Mutating a nanobody against a putative homing endonuclease

The target is a putative homing endonuclease from a viral metagenome, possibly just one domain of it: MEDNDFNSWLAGFWEGEGCISKRKNGTGYVVRISQSLCPGRNVEEMMKKIKNIFGGNITEMKYEKYKTSLLWSIGNRRDVLKFIDTIYLYCQFRNKQLAEALIHYKKYSKYNVYPKRKKEKKIICKDMSNVWEYIRQLIYA

The starting nanobody, numbered sequentially along the chain, is: QVQLQESGGGLVQAGGSLRLSCAASGSIYRALSVGWYRQAPGKQREFVAISFGRITFYAGSVKGRFTISRDNAKNTVYLQMNSLEPEDTAVYYCNVDKRLEDYWGQGTQVTVSA

The predicted pose of the binder on its target:
């Protein structure tokens, strides 16, 4: 049971550790997931799996005296809409945030109106509840 | 492939009501979103209403007066329009987004006379 189980897990993971936010210039939305590198977790492989499915970038974030984190992000219309389409049926808490992004792109049908951006915004969205969803994925995989 | 056909438009007096229907020839099951847009003469097509999962969202100018709904068993999207105003006069288009493909109907004319 690959796609439905993974999509359900991803929805929980994103709701716990991720965010979706409007670009400051108003041209579109960015989806992010952030996770600290911790002993006993395979964060790097999980982030690579997400990137393989949805594209985007993985950035290593290091802060003095803090644990290193990985940040995955996507920001173009097609990738963001693909992400929403994949998880929205499984989300329970952040459906309005997903709806805001979807509504934006549906109101502005020209998906090439937002500029391409290479600079990533560092947003760290943390929620420790994703541990149970990560364990669920391992059990059901 | 989804083909959409709107119906239910027409001429109505201000304060009246109309119900638009959008029949789909293909399944709208698991469509990402369904929605309604409108275009008045000389203006760009504008958003009216969208249904996404359990969430509905409306343009400010129609909120409280219009209601979007869908019936997946009948493959049909609806727009109930109450308290119509002359400014609601436009061609109304149904939209379905399925697998990141936008499908559009041909449109139905709504004319609201003072």
């Amino acid at each position: 049971m690959e796609d439905n189980d993974f999509n359900s897990w991803l929805a929980g993971f994103w709701e716990g550790e991720g965010c979706i936010s409007k670009r400051k210039n108003g041209t579109g939305y960015v989806v992010r997931i952030s996770q600290s590198l911790c002993p006993g977790r395979n964060v790097e492989e999980m982030m690579k799996k997400i990137k393989n499915i949805f594209g985007g970038n993985i950035t290593e974030m290091k802060y003095e005296k803090y644990k290193t984190s990985l940040l995955w992000s996507i920001g173009n219309r097609r990738d963001v809409l693909k992400f929403i389409d994949t998880i929205y049926l499984y989300c329970q808490f952040r459906n309005k945030q997903l709806a805001e992004a979807l509504i934006h792109y549906k109101k502005y049908s020209k998906y090439n109106v937002y500029p391409k951006r290479k600079k990533e915004k560092k947003i760290i969205c943390k929620d420790m509840s994703n541990v149970w969803e990560y364990i669920r994925q391992l059990i059901y995989a | 492939q989804v083909q959409l056909q709107e119906s239910g438009g027409g001429l109505v007096q201000a304060g009246g009501s109309l119900r638009l229907s959008c029949a789909a020839s293909g399944s709208i099951y698991r469509a990402l979103s369904v929605g309604w847009y409108r275009q008045a003469p000389g203006k760009q097509r504008e958003f009216v209403a969208i249904s996404f999962g359990r969430i509905t969202f409306y343009a400010g100018s129609v909120k409280g007066r219009f209601t979007i709904s869908r019936d997946n068993a009948k493959n049909t999207v609806y727009l109930q329009m109450n308290s119509l105003e002359p400014e609601d006069t436009a061609v109304y288009y149904c939209n379905v987004d399925k697998r990141l493909e936008d499908y559009w109907g041909q449109g139905t004319q709504v004319t609201v006379s003072a």

Every structure here, like every gain, loss or lack of change, is a computational estimate rather than a measurement.

1. We begin with I55L, E101M and D102F, which together are predicted to improve binding. In the binder's CDR3, Asp102 formed a salt bridge with target Lys106, whereas Phe102 lies against target Leu81, Tyr105, Lys106, Ser109 and Tyr114. Next door, Met101 reaches target Asn112 and Val113, where glutamate had no lasting contact. In CDR2, Leu55 keeps target Asn95 but loses Ala99. The pose shifts, and binder Ser33 gains a hydrogen bond to target Lys106. We cannot yet divide the credit, and all three mutations enter the parent sequence, our best design so far.

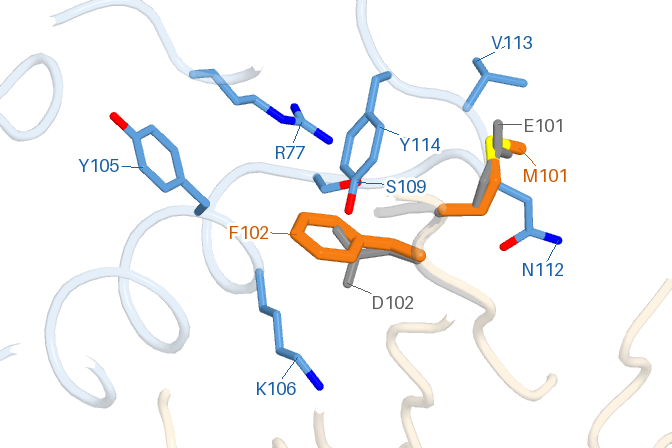
D102F and E101M near target Tyr105, Lys106 and Asn112, with the old binder laid onto the new pose (old side chains gray, new ones orange, target residues blue). Each close-up shows one of several predicted models, with close polar atoms joined by dashes; the text follows the consensus of the predictions, so the two can differ.

2. With F57E alone, predicted affinity falls sharply. The binder's Phe57, in CDR2, rests on target Lys96 and Ala99. You might expect glutamate to pair with that lysine, but the variant cannot be placed reliably on the target. One plausible reading is that putting a charge against alanine and the lysine's hydrocarbon stem costs too much. We keep the parent sequence.

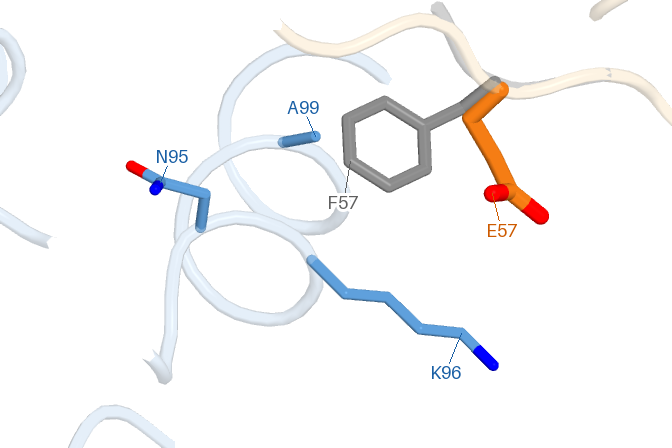
F57E laid onto the earlier pose, beside target Asn95, Lys96 and Ala99.

3. Next come S33E and Y103F, and this variant is expected to be a much weaker binder. In the parent sequence, Ser33 of CDR1 hydrogen-bonds to target Lys106, while Tyr103 of CDR3 only grazes target Asn112. No dependable complex emerges after the change. Glutamate may be too large for the serine's place, although the mutations are not tested separately. Neither is kept.

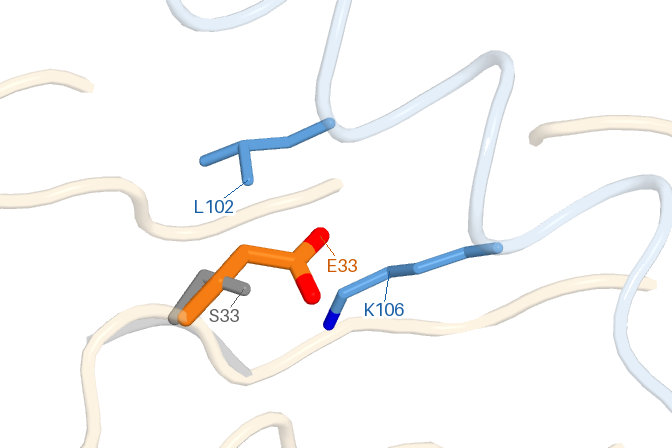
S33E laid onto the earlier pose, with target Leu102 and Lys106.

4. F102D restores the original aspartate and is expected to reduce affinity. Its salt bridge to target Lys106 returns, as does one from binder Asp97. But the ring's broad contact disappears, the pose moves, and binder Ser33 and Tyr37 lose their hydrogen bonds. This step isolates one mutation from step 1, and it suggests that covering this surface is worth more than pairing charges. Phenylalanine stays.

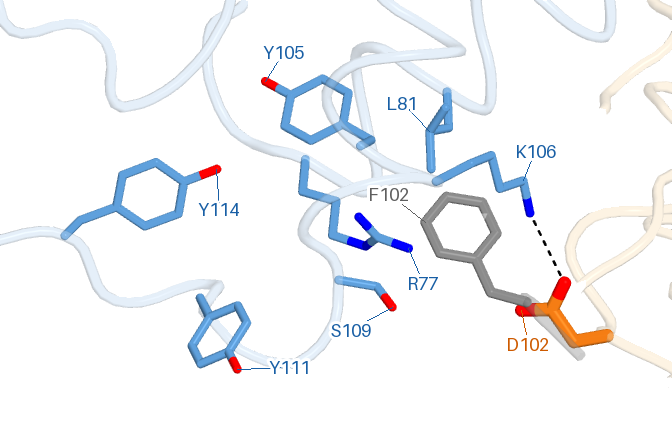
F102D among target Leu81, Tyr105, Lys106, Ser109 and Tyr114.

5. Pairing L32F with F57L leaves predicted affinity about the same. In CDR1, Phe32 keeps the leucine's contacts with target Asp85, Tyr88 and Leu102 and adds Ile84. In CDR2, Leu57 holds on to target Lys96 but no longer reaches Ala99. A gain may be cancelling a loss, or both mutations may be neutral. The parent sequence stands.

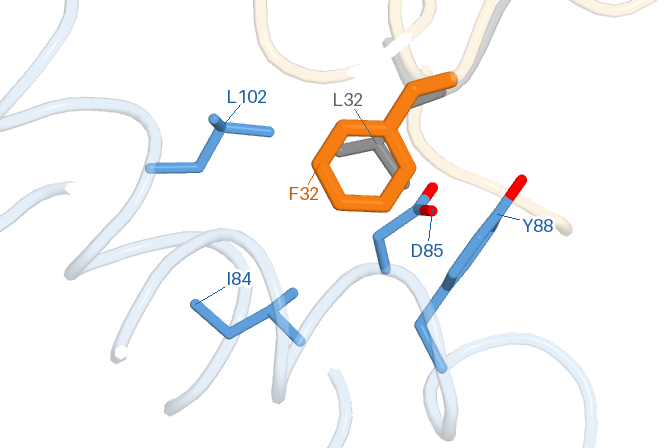
L32F with target Ile84, Asp85, Tyr88 and Leu102.

6. The combination G53T, R99L and F102W is predicted to impair binding. Binder Trp102 retains target Leu81, Tyr105 and Lys106 but trades Ser109 and Tyr114 for Asn112. Binder positions 53 and 99 make little contact before or after. The pose shifts, separating binder Leu32 from target Leu102 and binder Phe52 from target Ile84 and Leu98. Those lost hydrophobic contacts could explain the decline, but we cannot blame a single mutation. All three are dropped.

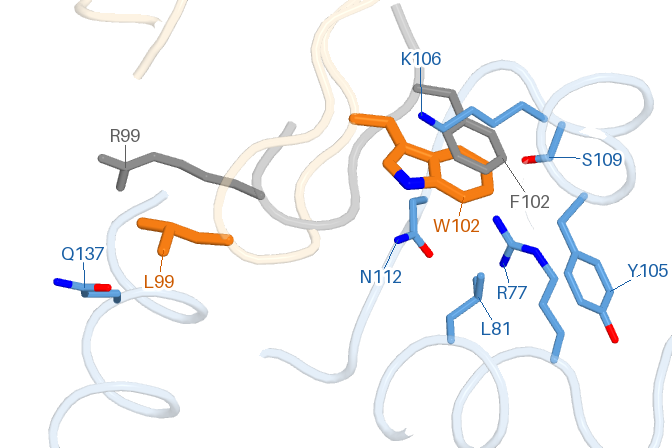
F102W and R99L with target Leu81, Tyr105, Lys106 and Asn112.

7. Now take L32V, S33Y and F102D: predicted affinity falls steeply, and no reliable pose is found. Valine shortens a CDR1 side chain that met target Asp85, Tyr88 and Leu102, and tyrosine puts a large ring where serine bonded to target Lys106. The aspartate was already unfavorable in step 4, so the larger fall suggests that the CDR1 mutations add a cost. We return to the parent sequence.

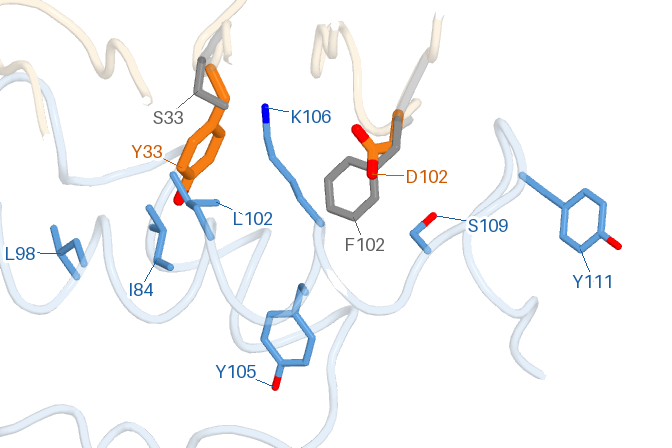
F102D and S33Y laid onto the earlier pose, near target Leu102, Tyr105 and Lys106.

8. A nanobody carrying F52N and V96L is expected to be a weaker binder. Phe52 in CDR2 fits among target Ile84, Tyr88, Asn95, Leu98, Ala99 and Leu102, a largely hydrophobic patch. The smaller, polar asparagine reaches only target Tyr88 and Leu89. Binder position 96 just brushes target Lys106 with either side chain, so losing the ring is the likelier cause. Neither mutation goes forward.

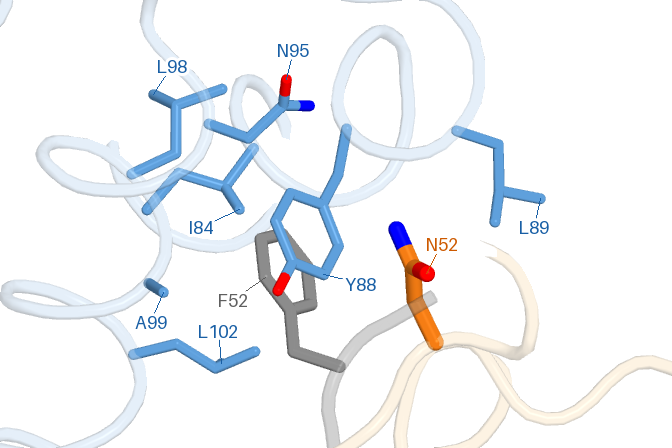
F52N amid target Ile84, Tyr88, Leu89, Leu98 and Leu102.

9. Together, F52Y, N95D and V96Y are predicted to impair binding severely. Binder Tyr52 brings a hydroxyl to that same hydrophobic patch. The binder's own Asn95, a CDR3 residue that hydrogen-bonds to target Lys106, becomes charged, and its neighbor becomes much bulkier. Any of these could disturb the fit, and without a trustworthy pose we cannot say which. The parent sequence is unchanged.

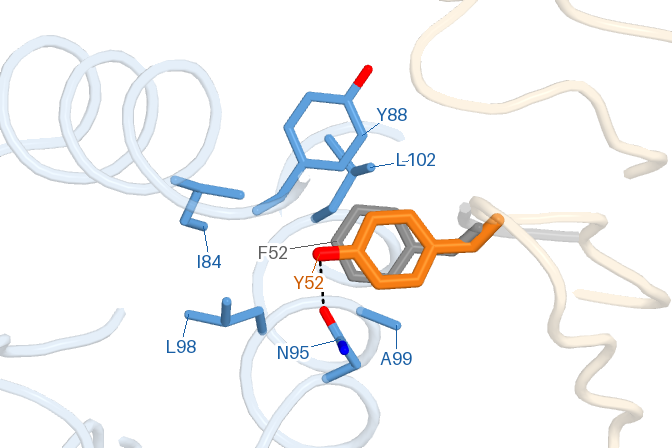
F52Y with target Ile84, Tyr88, Leu98, Ala99 and Leu102.

10. S33Y, G53A and F57I are expected to reduce affinity greatly, and the variant's placement is again uncertain. The binder loses the serine that bonded to target Lys106, a glycine lightly touching target Tyr88, and the ring over target Lys96 and Ala99. Every variant that enlarges binder Ser33 has now fared very badly. That points to limited room there, though other mutations always came along. Nothing is kept.

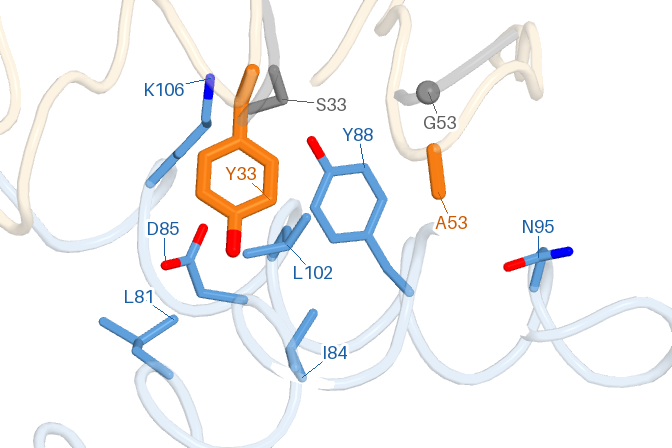
S33Y and G53A laid onto the earlier pose, near target Tyr88, Leu102 and Lys106.

11. When A31E and G35D bring acids into CDR1, predicted affinity falls. Binder Glu31 makes a backbone hydrogen bond to target Tyr88, and binder Asp35 forms a salt bridge with target Lys106, where the old residues made only glancing contact. Meanwhile, binder Leu32 loses target Asp85, and binder Tyr37 loses its hydrogen bond to the backbone of target Ile103. Those losses, or the cost of burying charge, may outweigh the new bonds. Both mutations are set aside.

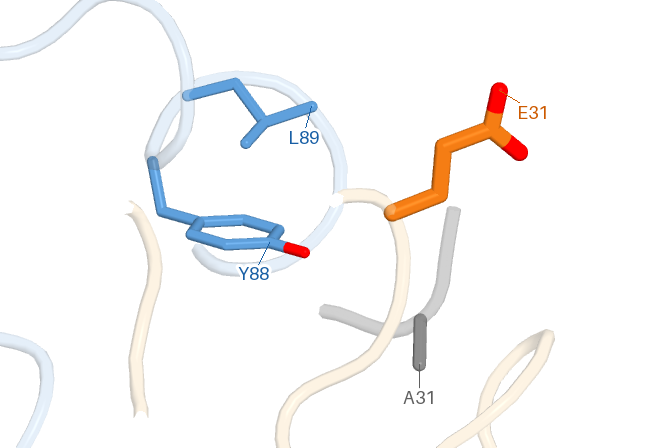
A31E beside target Tyr88 and Leu89, with the old binder laid onto the new pose.

12. F102W, this time by itself, is predicted to impair binding. Tryptophan covers much the same surface as phenylalanine, adding target Arg77 and Val113 while losing Tyr114, and binder Asp97 gains a salt bridge to target Lys106. The contacts do not readily explain the decline. The binder keeps Phe102.

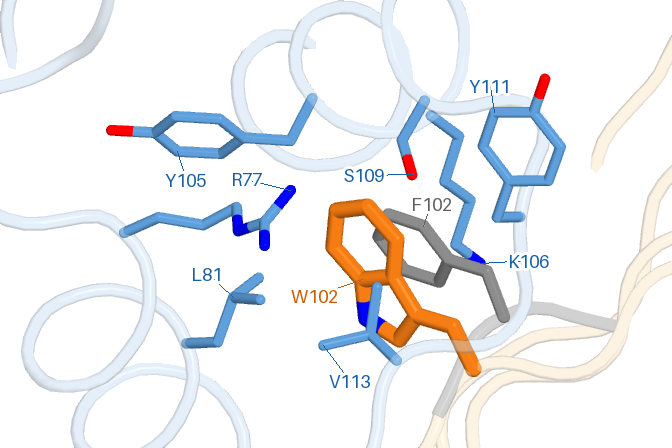
F102W among target Arg77, Leu81, Tyr105, Lys106 and Val113.

13. With the single mutation L32M, predicted affinity rises. This CDR1 side chain still meets target Asp85, Tyr88 and Leu102, and now also reaches Ile84. Phenylalanine reached that isoleucine in step 5, alongside F57L, with no net gain, so the extra contact may not be the whole story. Perhaps the flexible, unbranched methionine fits the surface more comfortably. Met32 joins the parent sequence.

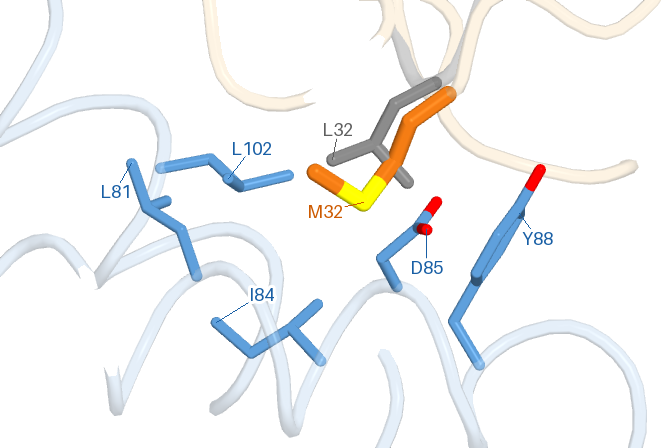
L32M with target Ile84, Asp85, Tyr88 and Leu102.

14. F57Y and M101R are expected to leave affinity essentially unchanged. Binder Tyr57 preserves the ring's contacts with target Lys96 and Ala99 and adds a hydrogen bond to that lysine's backbone. Binder Arg101 leans on target Tyr114, whereas the methionine now only skims target Asn112. The new interactions may do little more than replace those with water. Neither mutation is adopted.

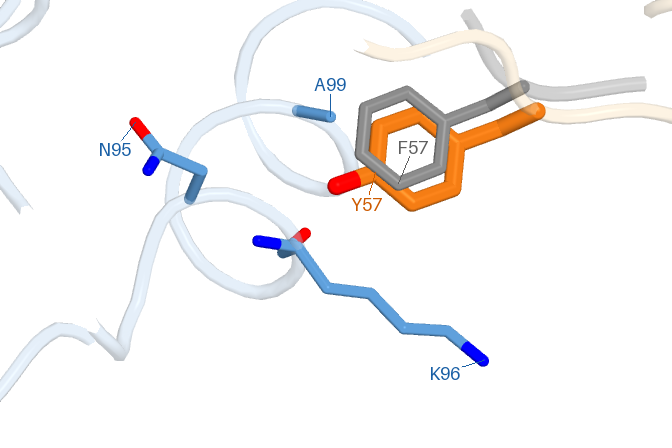
F57Y beside target Asn95, Lys96 and Ala99.

15. The pair G35A and Y103L is expected to enhance affinity. In CDR1, the methyl group of Ala35 sits against target Lys106, which glycine scarcely reached. In CDR3, Leu103 brushes target Asn112, where tyrosine had no consistent contact. The pose adjusts, and binder Ile50 also meets target Lys106. A snugger fit around that lysine is a reasonable explanation, although neither mutation is isolated. Both enter the parent sequence.

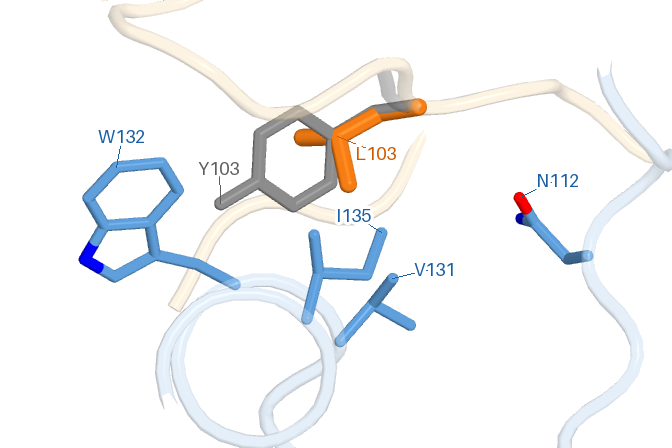
Y103L with target Asn112, Trp132 and Ile135, the old binder laid onto the new pose.

16. F57V makes little difference to predicted affinity. Valine gives up the ring's contact with target Lys96 and only lightly touches target Ala99 and Ile103. As the pose shifts, binder Leu55 picks up that lysine, which may compensate. So an aromatic ring seems dispensable here, and the trouble in step 2 was probably the charge. The parent sequence retains Phe57.

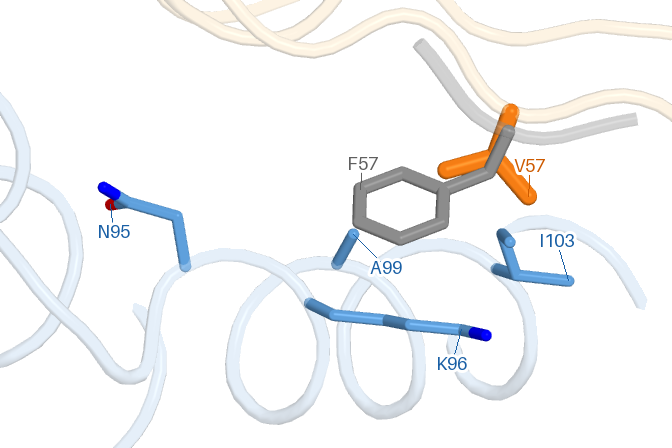
F57V near target Lys96, Ala99 and Ile103.

17. With R54Q and L55I in CDR2, the nanobody is expected to be a weaker binder. Position 54 has no persistent target contact in either form, and isoleucine meets target Asn95 just as leucine does. The local contacts therefore offer no explanation. Elsewhere, the binder's framework Arg45 loses a hydrogen bond to the backbone of target Lys106, which may contribute. We discard both mutations.

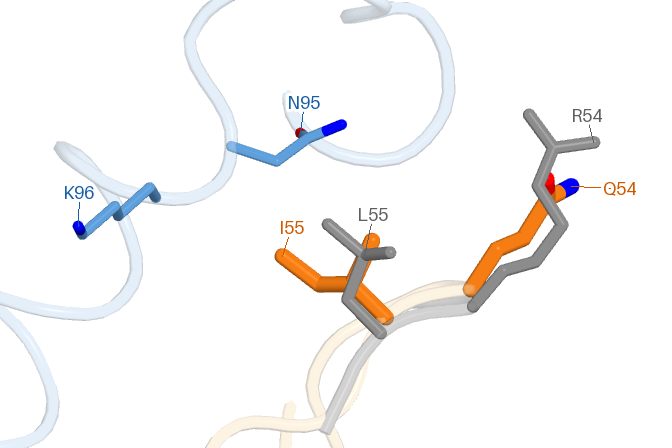
L55I and R54Q with target Asn95 and Lys96.

18. Combining Y29R, L55I and R99N is predicted to leave binding about where it was. Binder positions 29 and 99 make no stable contact before or after, binder Ile55 keeps target Asn95, and binder Gln1 gains a contact with target Tyr114. Isoleucine is thus tolerated in this setting, which cautions against blaming it alone for step 17. The parent sequence stays.

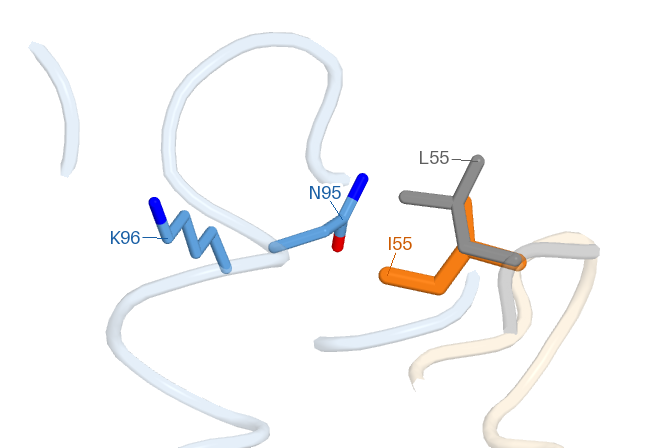
L55I beside target Asn95 and Lys96.

The best design is the one from step 15, carrying L32M, G35A, I55L, E101M, D102F and Y103L. Its interface is modelled with confidence, and it is expected to be a much stronger binder than the starting nanobody.

Its sequence is: QVQLQESGGGLVQAGGSLRLSCAASGSIYRAMSVAWYRQAPGKQREFVAISFGRLTFYAGSVKGRFTISRDNAKNTVYLQMNSLEPEDTAVYYCNVDKRLMFLWGQGTQVTVSA

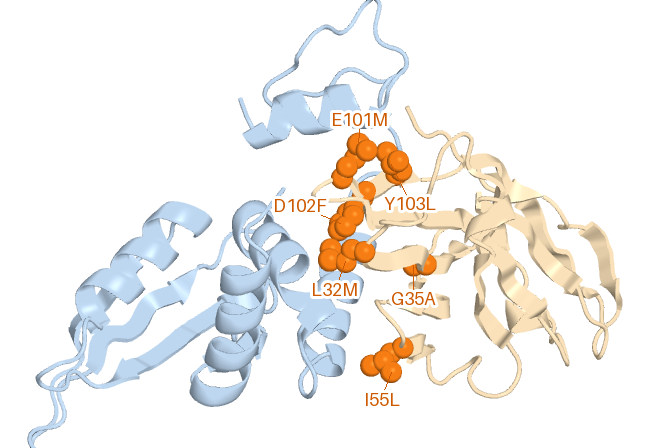
The final complex, with the target pale blue, the binder pale orange, and side chains that differ from the start as orange spheres.

So what does this target want? The predictions favor hydrophobic side chains laid against its helices. Binder Met32 and Phe52 share the patch around target Ile84, Tyr88 and Leu102, while binder Leu100 covers target Leu81 and Lys82. At binder position 102, facing target Leu81, Tyr105 and Lys106, phenylalanine is preferred to both aspartate and tryptophan. Binder position 57 is more forgiving and accepts several uncharged side chains.

The predictions also favor close, neutral partners for target Lys106: hydrogen bonds from binder Ser33 and Asn95, and nonpolar contact from binder Ala35 and Ile50. The nanobody's framework completes the interface through Tyr37, Arg45, Phe47 and Trp104, none of which was mutated.

On these estimates, we should avoid glutamate at binder position 57 and, with less certainty because the mutations came in groups, a large residue at 33 or a more polar one at 52. Nor do the predictions reward surrounding target Lys106 with acids: every variant that introduced one beside it lost predicted affinity, even when the salt bridge formed.